Engineer: The target is the bacterial ribosome-associated translation inhibitor RaiA: MQVPLEITFRGLPHSDAVEGKIREKTAKLEQLCDSIISCKVVVEAEHHHQHQGNLFHVRIDLSVPQKQIVVSRDHHDKQAHEDVYVALRDAFDAAKRQLEAYIHR

The starting antibody Fv, numbered sequentially along each chain, is: VH: QVQLVQSGAEVKKPGSSVKVSCKASGGTFGNLFIHWVRQAPGQGLEWMGEILARKNIADYNQRFKGRVTITADESTSTAYMELSSLRSEDTAVYYCARLYRSDPYYFLDIWGQGTLVTVSS VL: DIVMTQTPLSLSVTPGQPASISCRSSQSLLESDGSNLLHWYLQKPGQSPQLLIYEASNRASGVPDRFSGSGSGTDFTLKISRVEAEDVGVYYCMQTLSSPLTFGQGTKLEIK

Predicted complex (target, then binder):
Amino acid sequence: MQVPLEITFRGLPHSDAVEGKIREKTAKLEQLCDSIISCKVVVEAEHHHQHQGNLFHVRIDLSVPQKQIVVSRDHHDKQAHEDVYVALRDAFDAAKRQLEAYIHR
Amino acid sequence: QVQLVQSGAEVKKPGSSVKVSCKASGGTFGNLFIHWVRQAPGQGLEWMGEILARKNIADYNQRFKGRVTITADESTSTAYMELSSLRSEDTAVYYCARLYRSDPYYFLDIWGQGTLVTVSS
Amino acid sequence: DIVMTQTPLSLSVTPGQPASISCRSSQSLLESDGSNLLHWYLQKPGQSPQLLIYEASNRASGVPDRFSGSGSGTDFTLKISRVEAEDVGVYYCMQTLSSPLTFGQGTKLEIK
Repeated sequence: MQVPLEITFRGLPHSDAVEGKIREKTAKLEQLCDSIISCKVVVEAEHHHQHQGNLFHVRIDLSVPQKQIVVSRDHHDKQAHEDVYVALRDAFDAAKRQLEAYIHR
Repeated sequence: QVQLVQSGAEVKKPGSSVKVSCKASGGTFGNLFIHWVRQAPGQGLEWMGEILARKNIADYNQRFKGRVTITADESTSTAYMELSSLRSEDTAVYYCARLYRSDPYYFLDIWGQGTLVTVSS
Repeated sequence: DIVMTQTPLSLSVTPGQPASISCRSSQSLLESDGSNLLHWYLQKPGQSPQLLIYEASNRASGVPDRFSGSGSGTDFTLKISRVEAEDVGVYYCMQTLSSPLTFGQGTKLEIK
């Protein structure tokens, strides 16, 4: 059974590369847990020249039986390697941690 | 109390493979996440990968991907780590460890005793 | 990968005196819920690592209260208020925020 996945981009154009990465990471979560009901991923960019470049925000909502797993990651800053892929990695790693806790319960 | 007991020390030649076992007792094996960490002599700790025992779903540190295979056998409550194409740099103590998870907690709490693997010609 | 840097790499302490070990990460380890995914381990000679401190500041079960952890974000400290002979070994910090999980280089603590 395929898990419904909704991907939303705000403040940046749709990117096939970013979407592909999201689908890859979601597929890894599906391998861990075959009871995921749905997944929603929101990727948002906010242009702040005052803040030394773009601020990326990634939110992941995973619905599982009797629980909604919600993670949110901002990439605040200011480092040479700031990009959307760091925010994605951190958000999906957080979702994975919570999914692992759910499985272990 | 959960315990992790590992297989004994091994001496291997370059180019060969080694398979280290990690047997869990005193708990439910199928929902365990077992991690593998190695330590070369006089060196620090290096994470190799993890496995969800019940589903045999492994994830690897990319620097070892291609040479390491982590598996689990729920019927014997045993996880395995196999490292292929051994080199002298792979001489190390190999540990298995249990992941403790309860949101927000996420850390390795129970460790096996370690397995020394020596690679020499 | 998140790089974890410990200082000092070795420490020689007179029994009864305090010790302090620093761990710095290349990326913030702070979760959105305010917790820090930074943990401290002690590896006594000839033994496996054992958990001392989880989530920067929480003592693991059975760990004496002379051990304490502090810090947030990228800078963390492990303190031992009065070092005892049984505290000898190598101390490691470890992050679990991002895969691969990574450790500091270790700090060897010895008794003078």

Analyst: All structures and binding outcomes here are computed predictions, not measurements.

Engineer: Does heavy-chain Arg101Ala enhance predicted affinity over the starting design?

Analyst: Yes, greatly, and it becomes the running best. In CDR-H3, the arginine hydrogen-bonds to the backbone of target Glu100 and lies against target Glu100, Ala101 and His104. Alanine touches only target Ala101, but heavy-chain Leu52 now reaches target Leu32, and heavy-chain Lys55 bonds to the backbone of target Gln31. Removing a long, charged side chain may let CDR-H2 settle more comfortably.

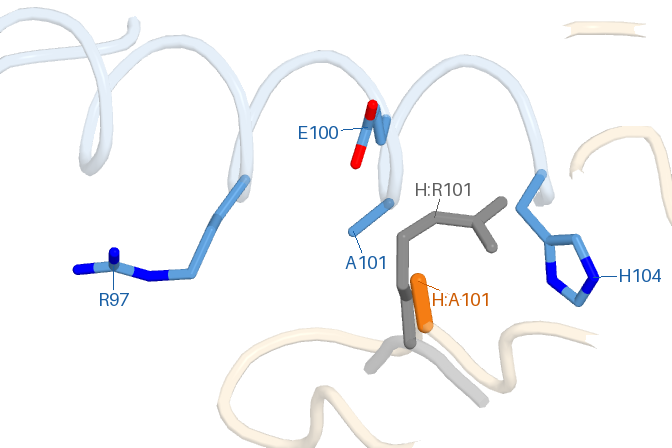
Heavy-chain Arg101Ala is shown with the old side chain gray, the new one orange, and target Arg97, Glu100, Ala101 and His104 blue. Only one of the repeated predictions is pictured each time, with dashes for its possible hydrogen bonds; some don't hold up in repeat predictions, and the text doesn't count them.

Engineer: Does heavy-chain Tyr100Val/light-chain Ser98Gln weaken binding?

Analyst: Yes, in the prediction it does. Neither heavy-chain residue makes steady contact with the target. In CDR-L3, glutamine trades serine's hydrogen bonds to target Arg89 and Asp93 for one to Asp90, while light-chain Gln27 loses its bonds to target Arg89 and Asp90. The longer side chain may disturb this polar network, though the heavy-chain substitution could also contribute.

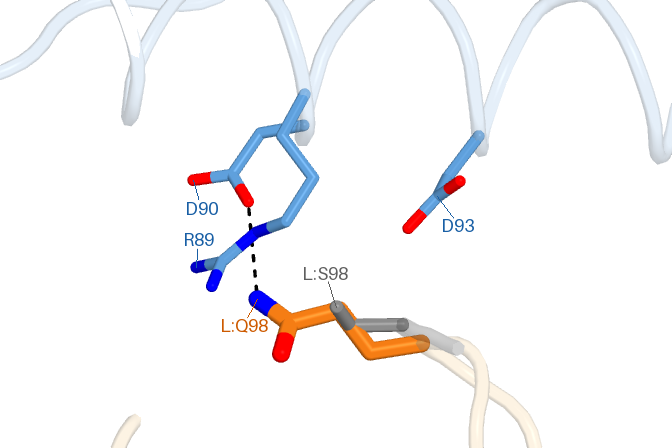
Light-chain Ser98Gln is shown with target Arg89, Asp90 and Asp93.

Engineer: Is binding impaired by heavy-chain Glu50Arg?

Analyst: Yes, predicted binding is severely impaired. This CDR-H2 glutamate forms a salt bridge with target Lys96, despite lying near the like-charged target Glu100. The arginine variant cannot be placed reliably, so its contacts are unknown. Replacing the bridge with a bulky positive group facing lysine is a plausible cause.

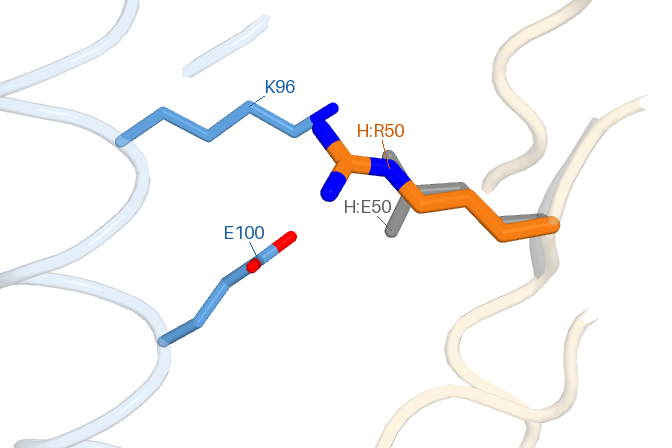
Heavy-chain Glu50Arg is overlaid on the earlier design's pose with target Lys96 and Glu100.

Engineer: Does heavy-chain Leu99His/Ala101Trp enhance affinity over the running best?

Analyst: No, expected affinity is greatly diminished. Beforehand, the leucine grazes target Glu100 and the alanine rests against target Ala101. Afterward, no dependable binding arrangement emerges. Tryptophan may crowd a spot that suits alanine, but this trial cannot separate the two CDR-H3 substitutions.

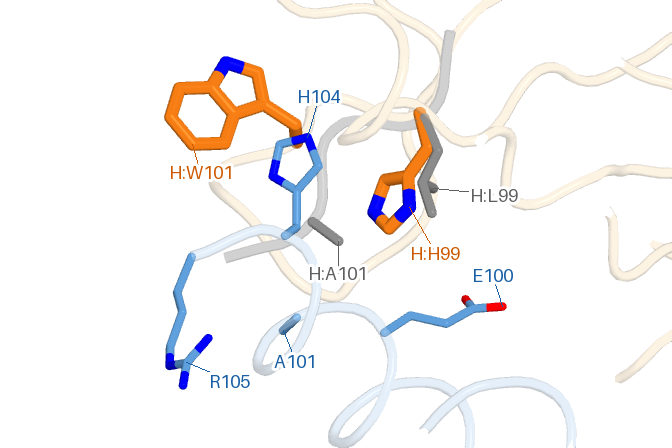
Heavy-chain Leu99His/Ala101Trp is overlaid on the earlier design's pose with target Glu100, Ala101, His104 and Arg105.

Engineer: Does heavy-chain Ala101Lys/light-chain Ser99Glu weaken binding?

Analyst: Yes, modelled binding is far weaker. Lysine exchanges the contact with target Ala101 for contacts with target Glu100 and His104, recalling the original arginine. In CDR-L3, glutamate keeps the backbone hydrogen bond to target Asp93 and gains a salt bridge with target Lys96, but brings negative charge beside that aspartate. The lysine's bulk, the charge repulsion or both could outweigh the new bridge.

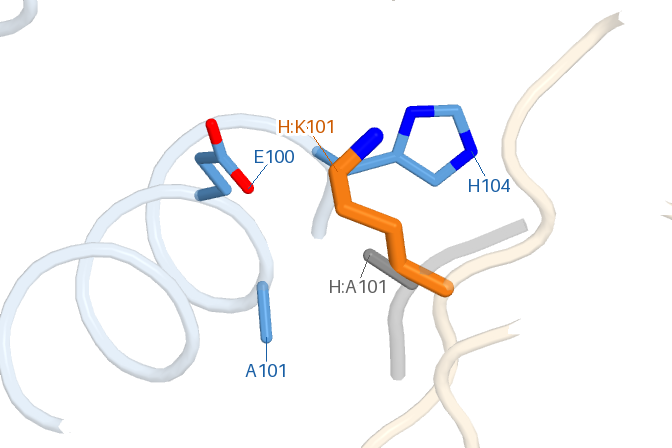
Heavy-chain Ala101Lys is shown with target Glu100, Ala101 and His104.

Engineer: Is binding impaired by heavy-chain Phe33Tyr?

Analyst: Yes, it is predicted to be impaired. The CDR-H1 phenylalanine lies against target Glu100 and Ile103. Tyrosine adds a hydrogen bond to target Glu100 but touches His104 in place of Ile103. Heavy-chain Lys55 also swaps its bond to the backbone of target Gln31 for contact with Leu32. The hydroxyl may pull the ring away from a more useful hydrophobic contact.

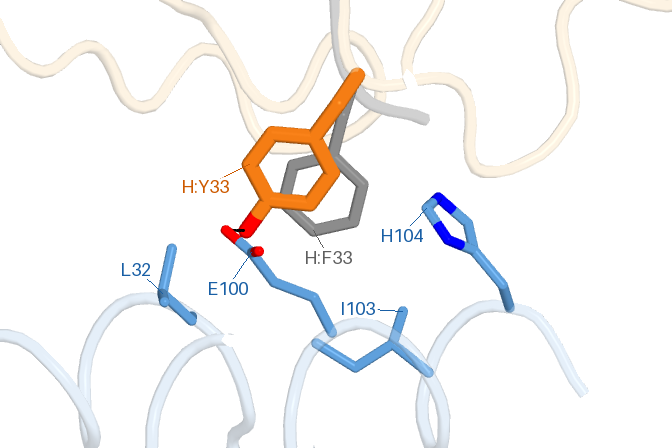
Heavy-chain Phe33Tyr is shown with target Leu32, Glu100, Ile103 and His104.

Engineer: Does heavy-chain Ile57Val/light-chain Ser99Val show enhanced affinity?

Analyst: No, computed affinity is comparable, so the running best stands. The CDR-H2 valine keeps isoleucine's contact with target Gln31 and adds Leu32, while heavy-chain Lys55 loses its bond to target Gln31. The CDR-L3 valine rests against target Asp93 and retains the hydrogen bond to it. That bond uses the binder's backbone, which may explain why serine is replaceable.

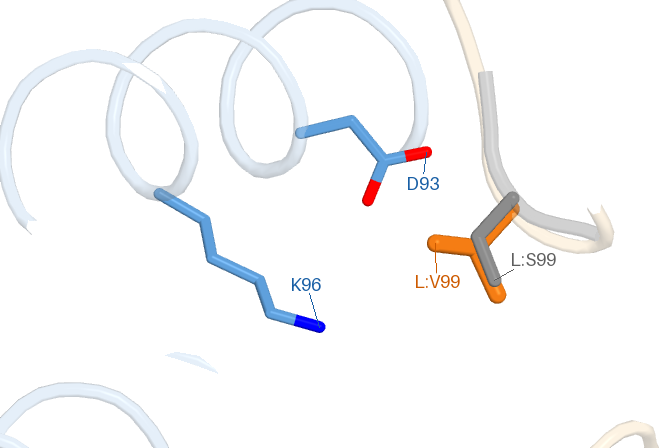
Light-chain Ser99Val is shown with target Asp93 and Lys96.

Engineer: Does light-chain Leu97Phe weaken binding?

Analyst: No, it strengthens predicted binding and joins heavy-chain Arg101Ala in the running best. This CDR-L3 position keeps its backbone hydrogen bond to target Arg97, and phenylalanine adds packing against target Asp90. Heavy-chain Ile57 also gains contact with target Leu32. The broad ring probably covers helix surface that leucine misses.

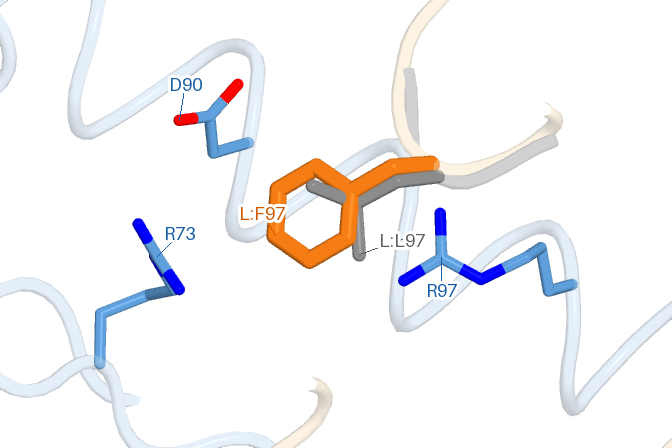
Light-chain Leu97Phe is shown with target Arg73, Asp90 and Arg97.

Engineer: Is binding impaired by light-chain Phe97Tyr?

Analyst: No, it's preserved in the model, and phenylalanine stays. Both residues lie against target Asp90 and bond through their backbone to target Arg97. The ring seems to be the useful feature, with the hydroxyl adding little.

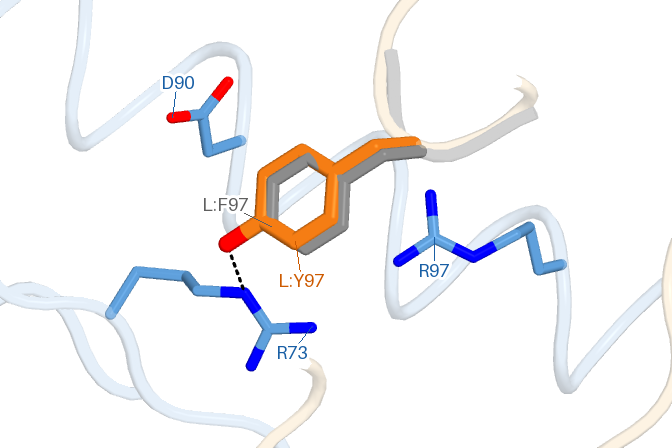
Light-chain Phe97Tyr is shown with target Arg73, Asp90 and Arg97.

Engineer: Does heavy-chain Arg54Gln enhance affinity over the running best?

Analyst: No, predicted affinity is comparable, and arginine stays. It only brushes target Ile103 from CDR-H2, and glutamine has no consistent partner, so there is apparently little to lose or gain.

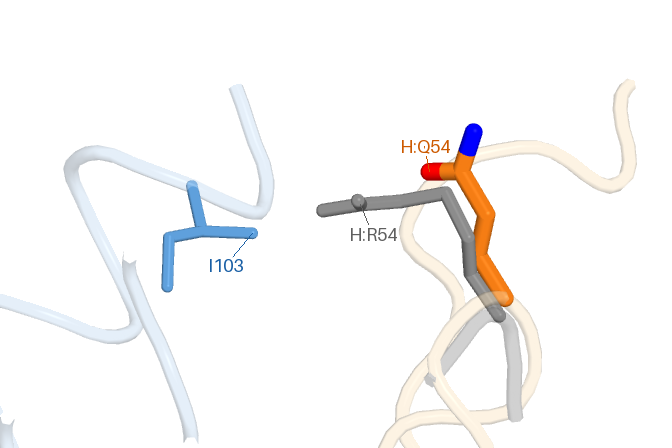
Heavy-chain Arg54Gln is shown with target Ile103.

Engineer: Does heavy-chain Tyr106Met weaken binding?

Analyst: Yes, computed binding falls sharply. The CDR-H3 tyrosine lies across target Arg97 and Glu100 and hydrogen-bonds to the latter. Methionine retains only the contact with target Arg97, and heavy-chain Ile57 loses touch with target Leu32. Methionine's side chain cannot donate a hydrogen bond to the glutamate, which may account for much of the loss.

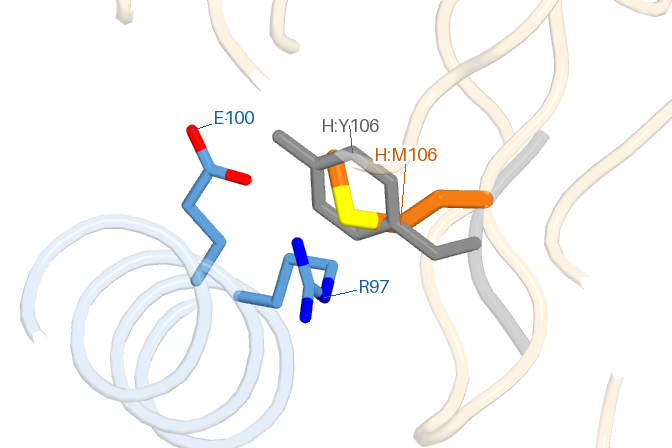
Heavy-chain Tyr106Met is shown with target Arg97 and Glu100.

Engineer: Is binding impaired by light-chain Leu37Phe/Leu101Tyr?

Analyst: Not at all; predicted binding is enhanced, and both substitutions enter the running best. In CDR-L1, phenylalanine meets target Arg97 as leucine does, possibly adding a cation–π attraction. In CDR-L3, tyrosine just reaches target Lys96, where leucine has no steady contact. Light-chain Ser98 also gains a hydrogen bond to target Asp90. Neither substitution is tested alone, so the credit belongs to the pair.

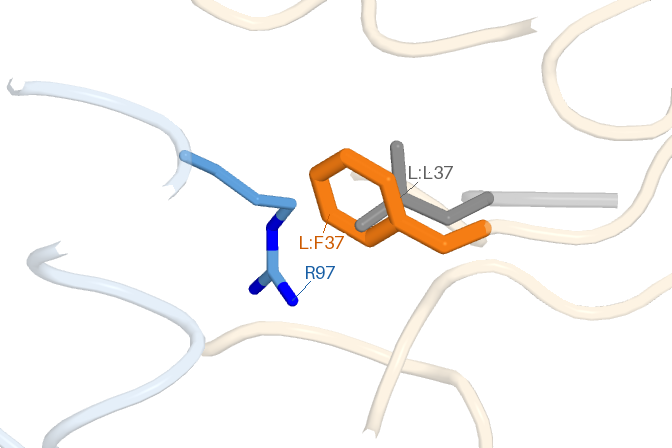
Light-chain Leu37Phe is shown with target Arg97.

Engineer: Does the light-chain Ser28Gln variant show enhanced affinity?

Analyst: No, expected affinity is comparable, so it is not carried forward. The CDR-L1 serine has no stable target partner, whereas glutamine reaches target Lys78. A touch between two flexible side chains may be worth little.

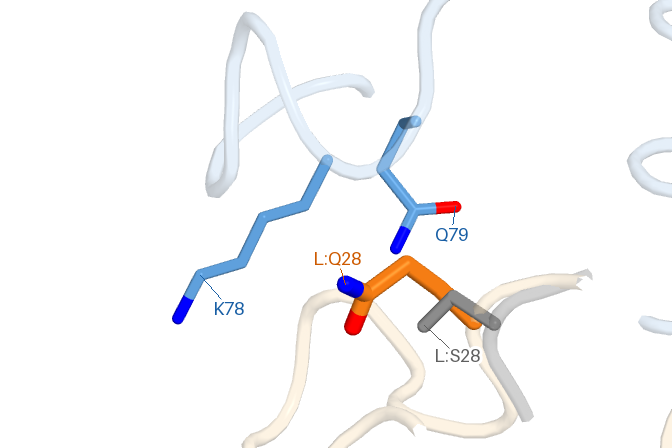
Light-chain Ser28Gln is shown with target Lys78 and Gln79.

Engineer: Does heavy-chain Ala53Leu/light-chain Phe97Tyr weaken binding?

Analyst: No, modelled binding looks unaffected, and neither is kept. The CDR-H2 position makes no lasting target contact with either side chain. Tyrosine preserves the contacts with target Asp90 and Arg97 and this time hydrogen-bonds to Gln79 in a target loop. That bond may merely replace one to water.

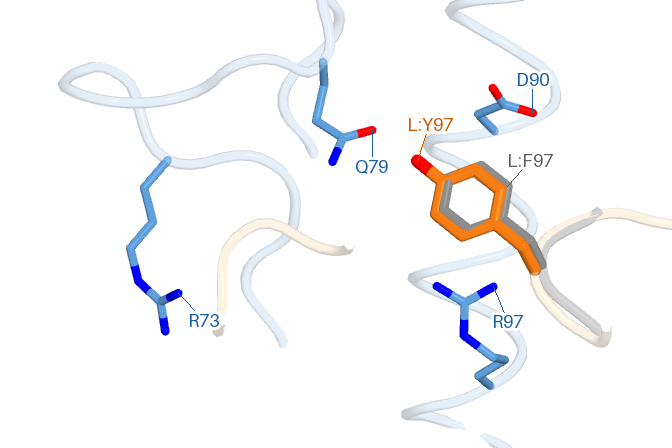
Light-chain Phe97Tyr is shown with target Arg73, Gln79, Asp90 and Arg97.

Engineer: Is binding impaired by heavy-chain Tyr106Asn?

Analyst: No, it's predicted to be preserved, though tyrosine stays. Asparagine keeps both the packing against target Arg97 and the hydrogen bond to target Glu100. Heavy-chain Leu99 and Ala101 take over the packing against that glutamate, with the alanine leaving target Ala101, and heavy-chain Asp59 loses its bridge to target Lys96. Set beside methionine, this suggests that the hydrogen bond matters more than the ring.

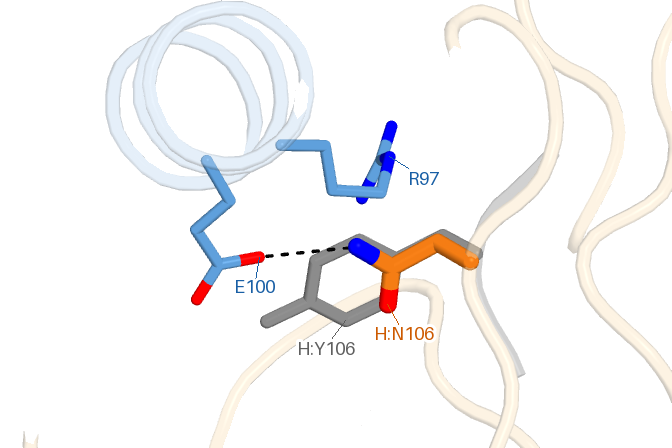
Heavy-chain Tyr106Asn is shown with target Arg97 and Glu100.

Engineer: Does light-chain Thr96Asp enhance affinity over the running best?

Analyst: No, computed affinity is greatly diminished. In the running best, this CDR-L3 threonine only skims target Arg97. Aspartate bonds to it through the binder's backbone, without a salt bridge, and light-chain Phe97 gains contact with target Arg73. These contacts do not explain the loss.

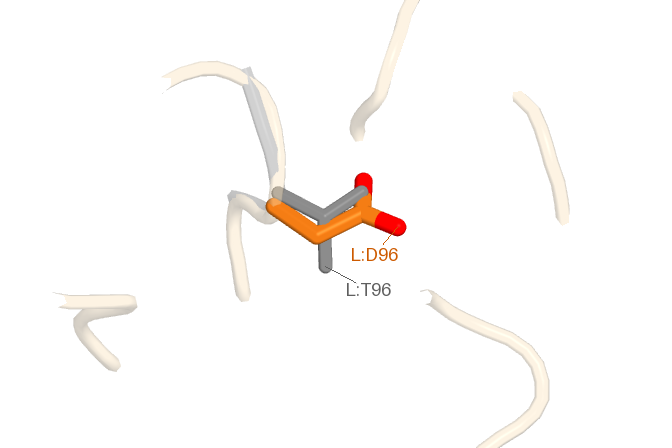
Light-chain Thr96Asp is shown with no target residue near enough to draw.

Engineer: Does light-chain Glu31Tyr weaken binding?

Analyst: No, predicted binding looks unaffected, and glutamate stays. Its salt bridge from CDR-L1 to target Arg97 gives way to tyrosine's contact with target Ala94 and hydrogen bond to Gln98. Light-chain Ser98 loses its bonds to target Arg89 and Asp93, and heavy-chain Lys55 leaves target Leu32. The gains and losses seem to cancel.

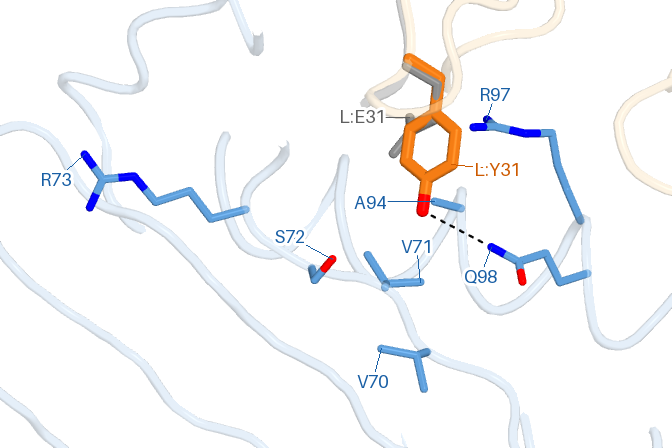
Light-chain Glu31Tyr is shown with target residues including Ala94, Arg97 and Gln98.

Engineer: Which design is best overall?

Analyst: The one combining heavy-chain Arg101Ala with light-chain Leu37Phe/Leu97Phe/Leu101Tyr. It is predicted to bind far better than the start, with a confidently modelled interface. Its sequence is: VH: QVQLVQSGAEVKKPGSSVKVSCKASGGTFGNLFIHWVRQAPGQGLEWMGEILARKNIADYNQRFKGRVTITADESTSTAYMELSSLRSEDTAVYYCARLYASDPYYFLDIWGQGTLVTVSS VL: DIVMTQTPLSLSVTPGQPASISCRSSQSLLESDGSNFLHWYLQKPGQSPQLLIYEASNRASGVPDRFSGSGSGTDFTLKISRVEAEDVGVYYCMQTFSSPYTFGQGTKLEIK

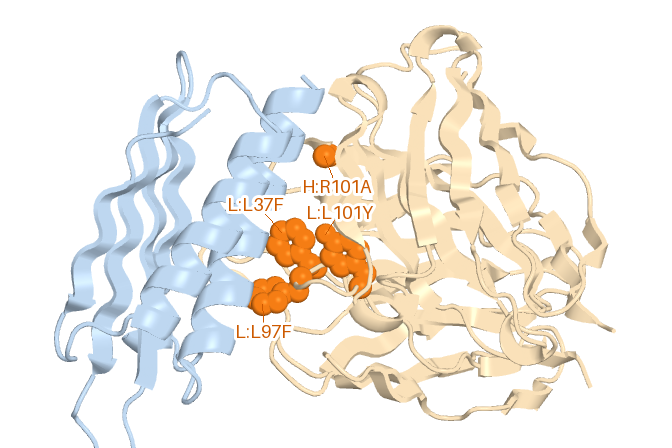
The final complex is shown with the target pale blue, the binder pale orange, and side chains differing from the start as orange spheres.

Engineer: What does this target want from a binder?

Analyst: The predictions favor a close fit along the target's charged helix from Arg89 to His104. On the heavy chain, they favor a small residue at 101, an acid at 50 facing target Lys96, phenylalanine at 33 against target Glu100 and Ile103, and a donor at 106, tyrosine or asparagine, to hydrogen-bond with target Glu100. Heavy-chain Leu52, Lys55, Ile57 and Asp59 add packing and salt bridges around target Lys28 to Asp34, though none is varied alone.

On the light chain, they favor an aromatic ring at 97 against target Asp90, and Phe37 with Tyr101 as a pair near target Arg97 and Lys96. Light-chain Gln27 and Ser98 supply hydrogen bonds around target Arg89, Asp90 and Asp93.

The predictions argue against arginine at heavy-chain 50 or 101, tyrosine at heavy-chain 33, methionine at heavy-chain 106 and aspartate at light-chain 96. Lysine or tryptophan at heavy-chain 101, glutamine at light-chain 98 and glutamate at light-chain 99 are also suspect, but only from paired substitutions. An added hydrogen bond or salt bridge often brings no predicted gain here, so weigh each against what it displaces.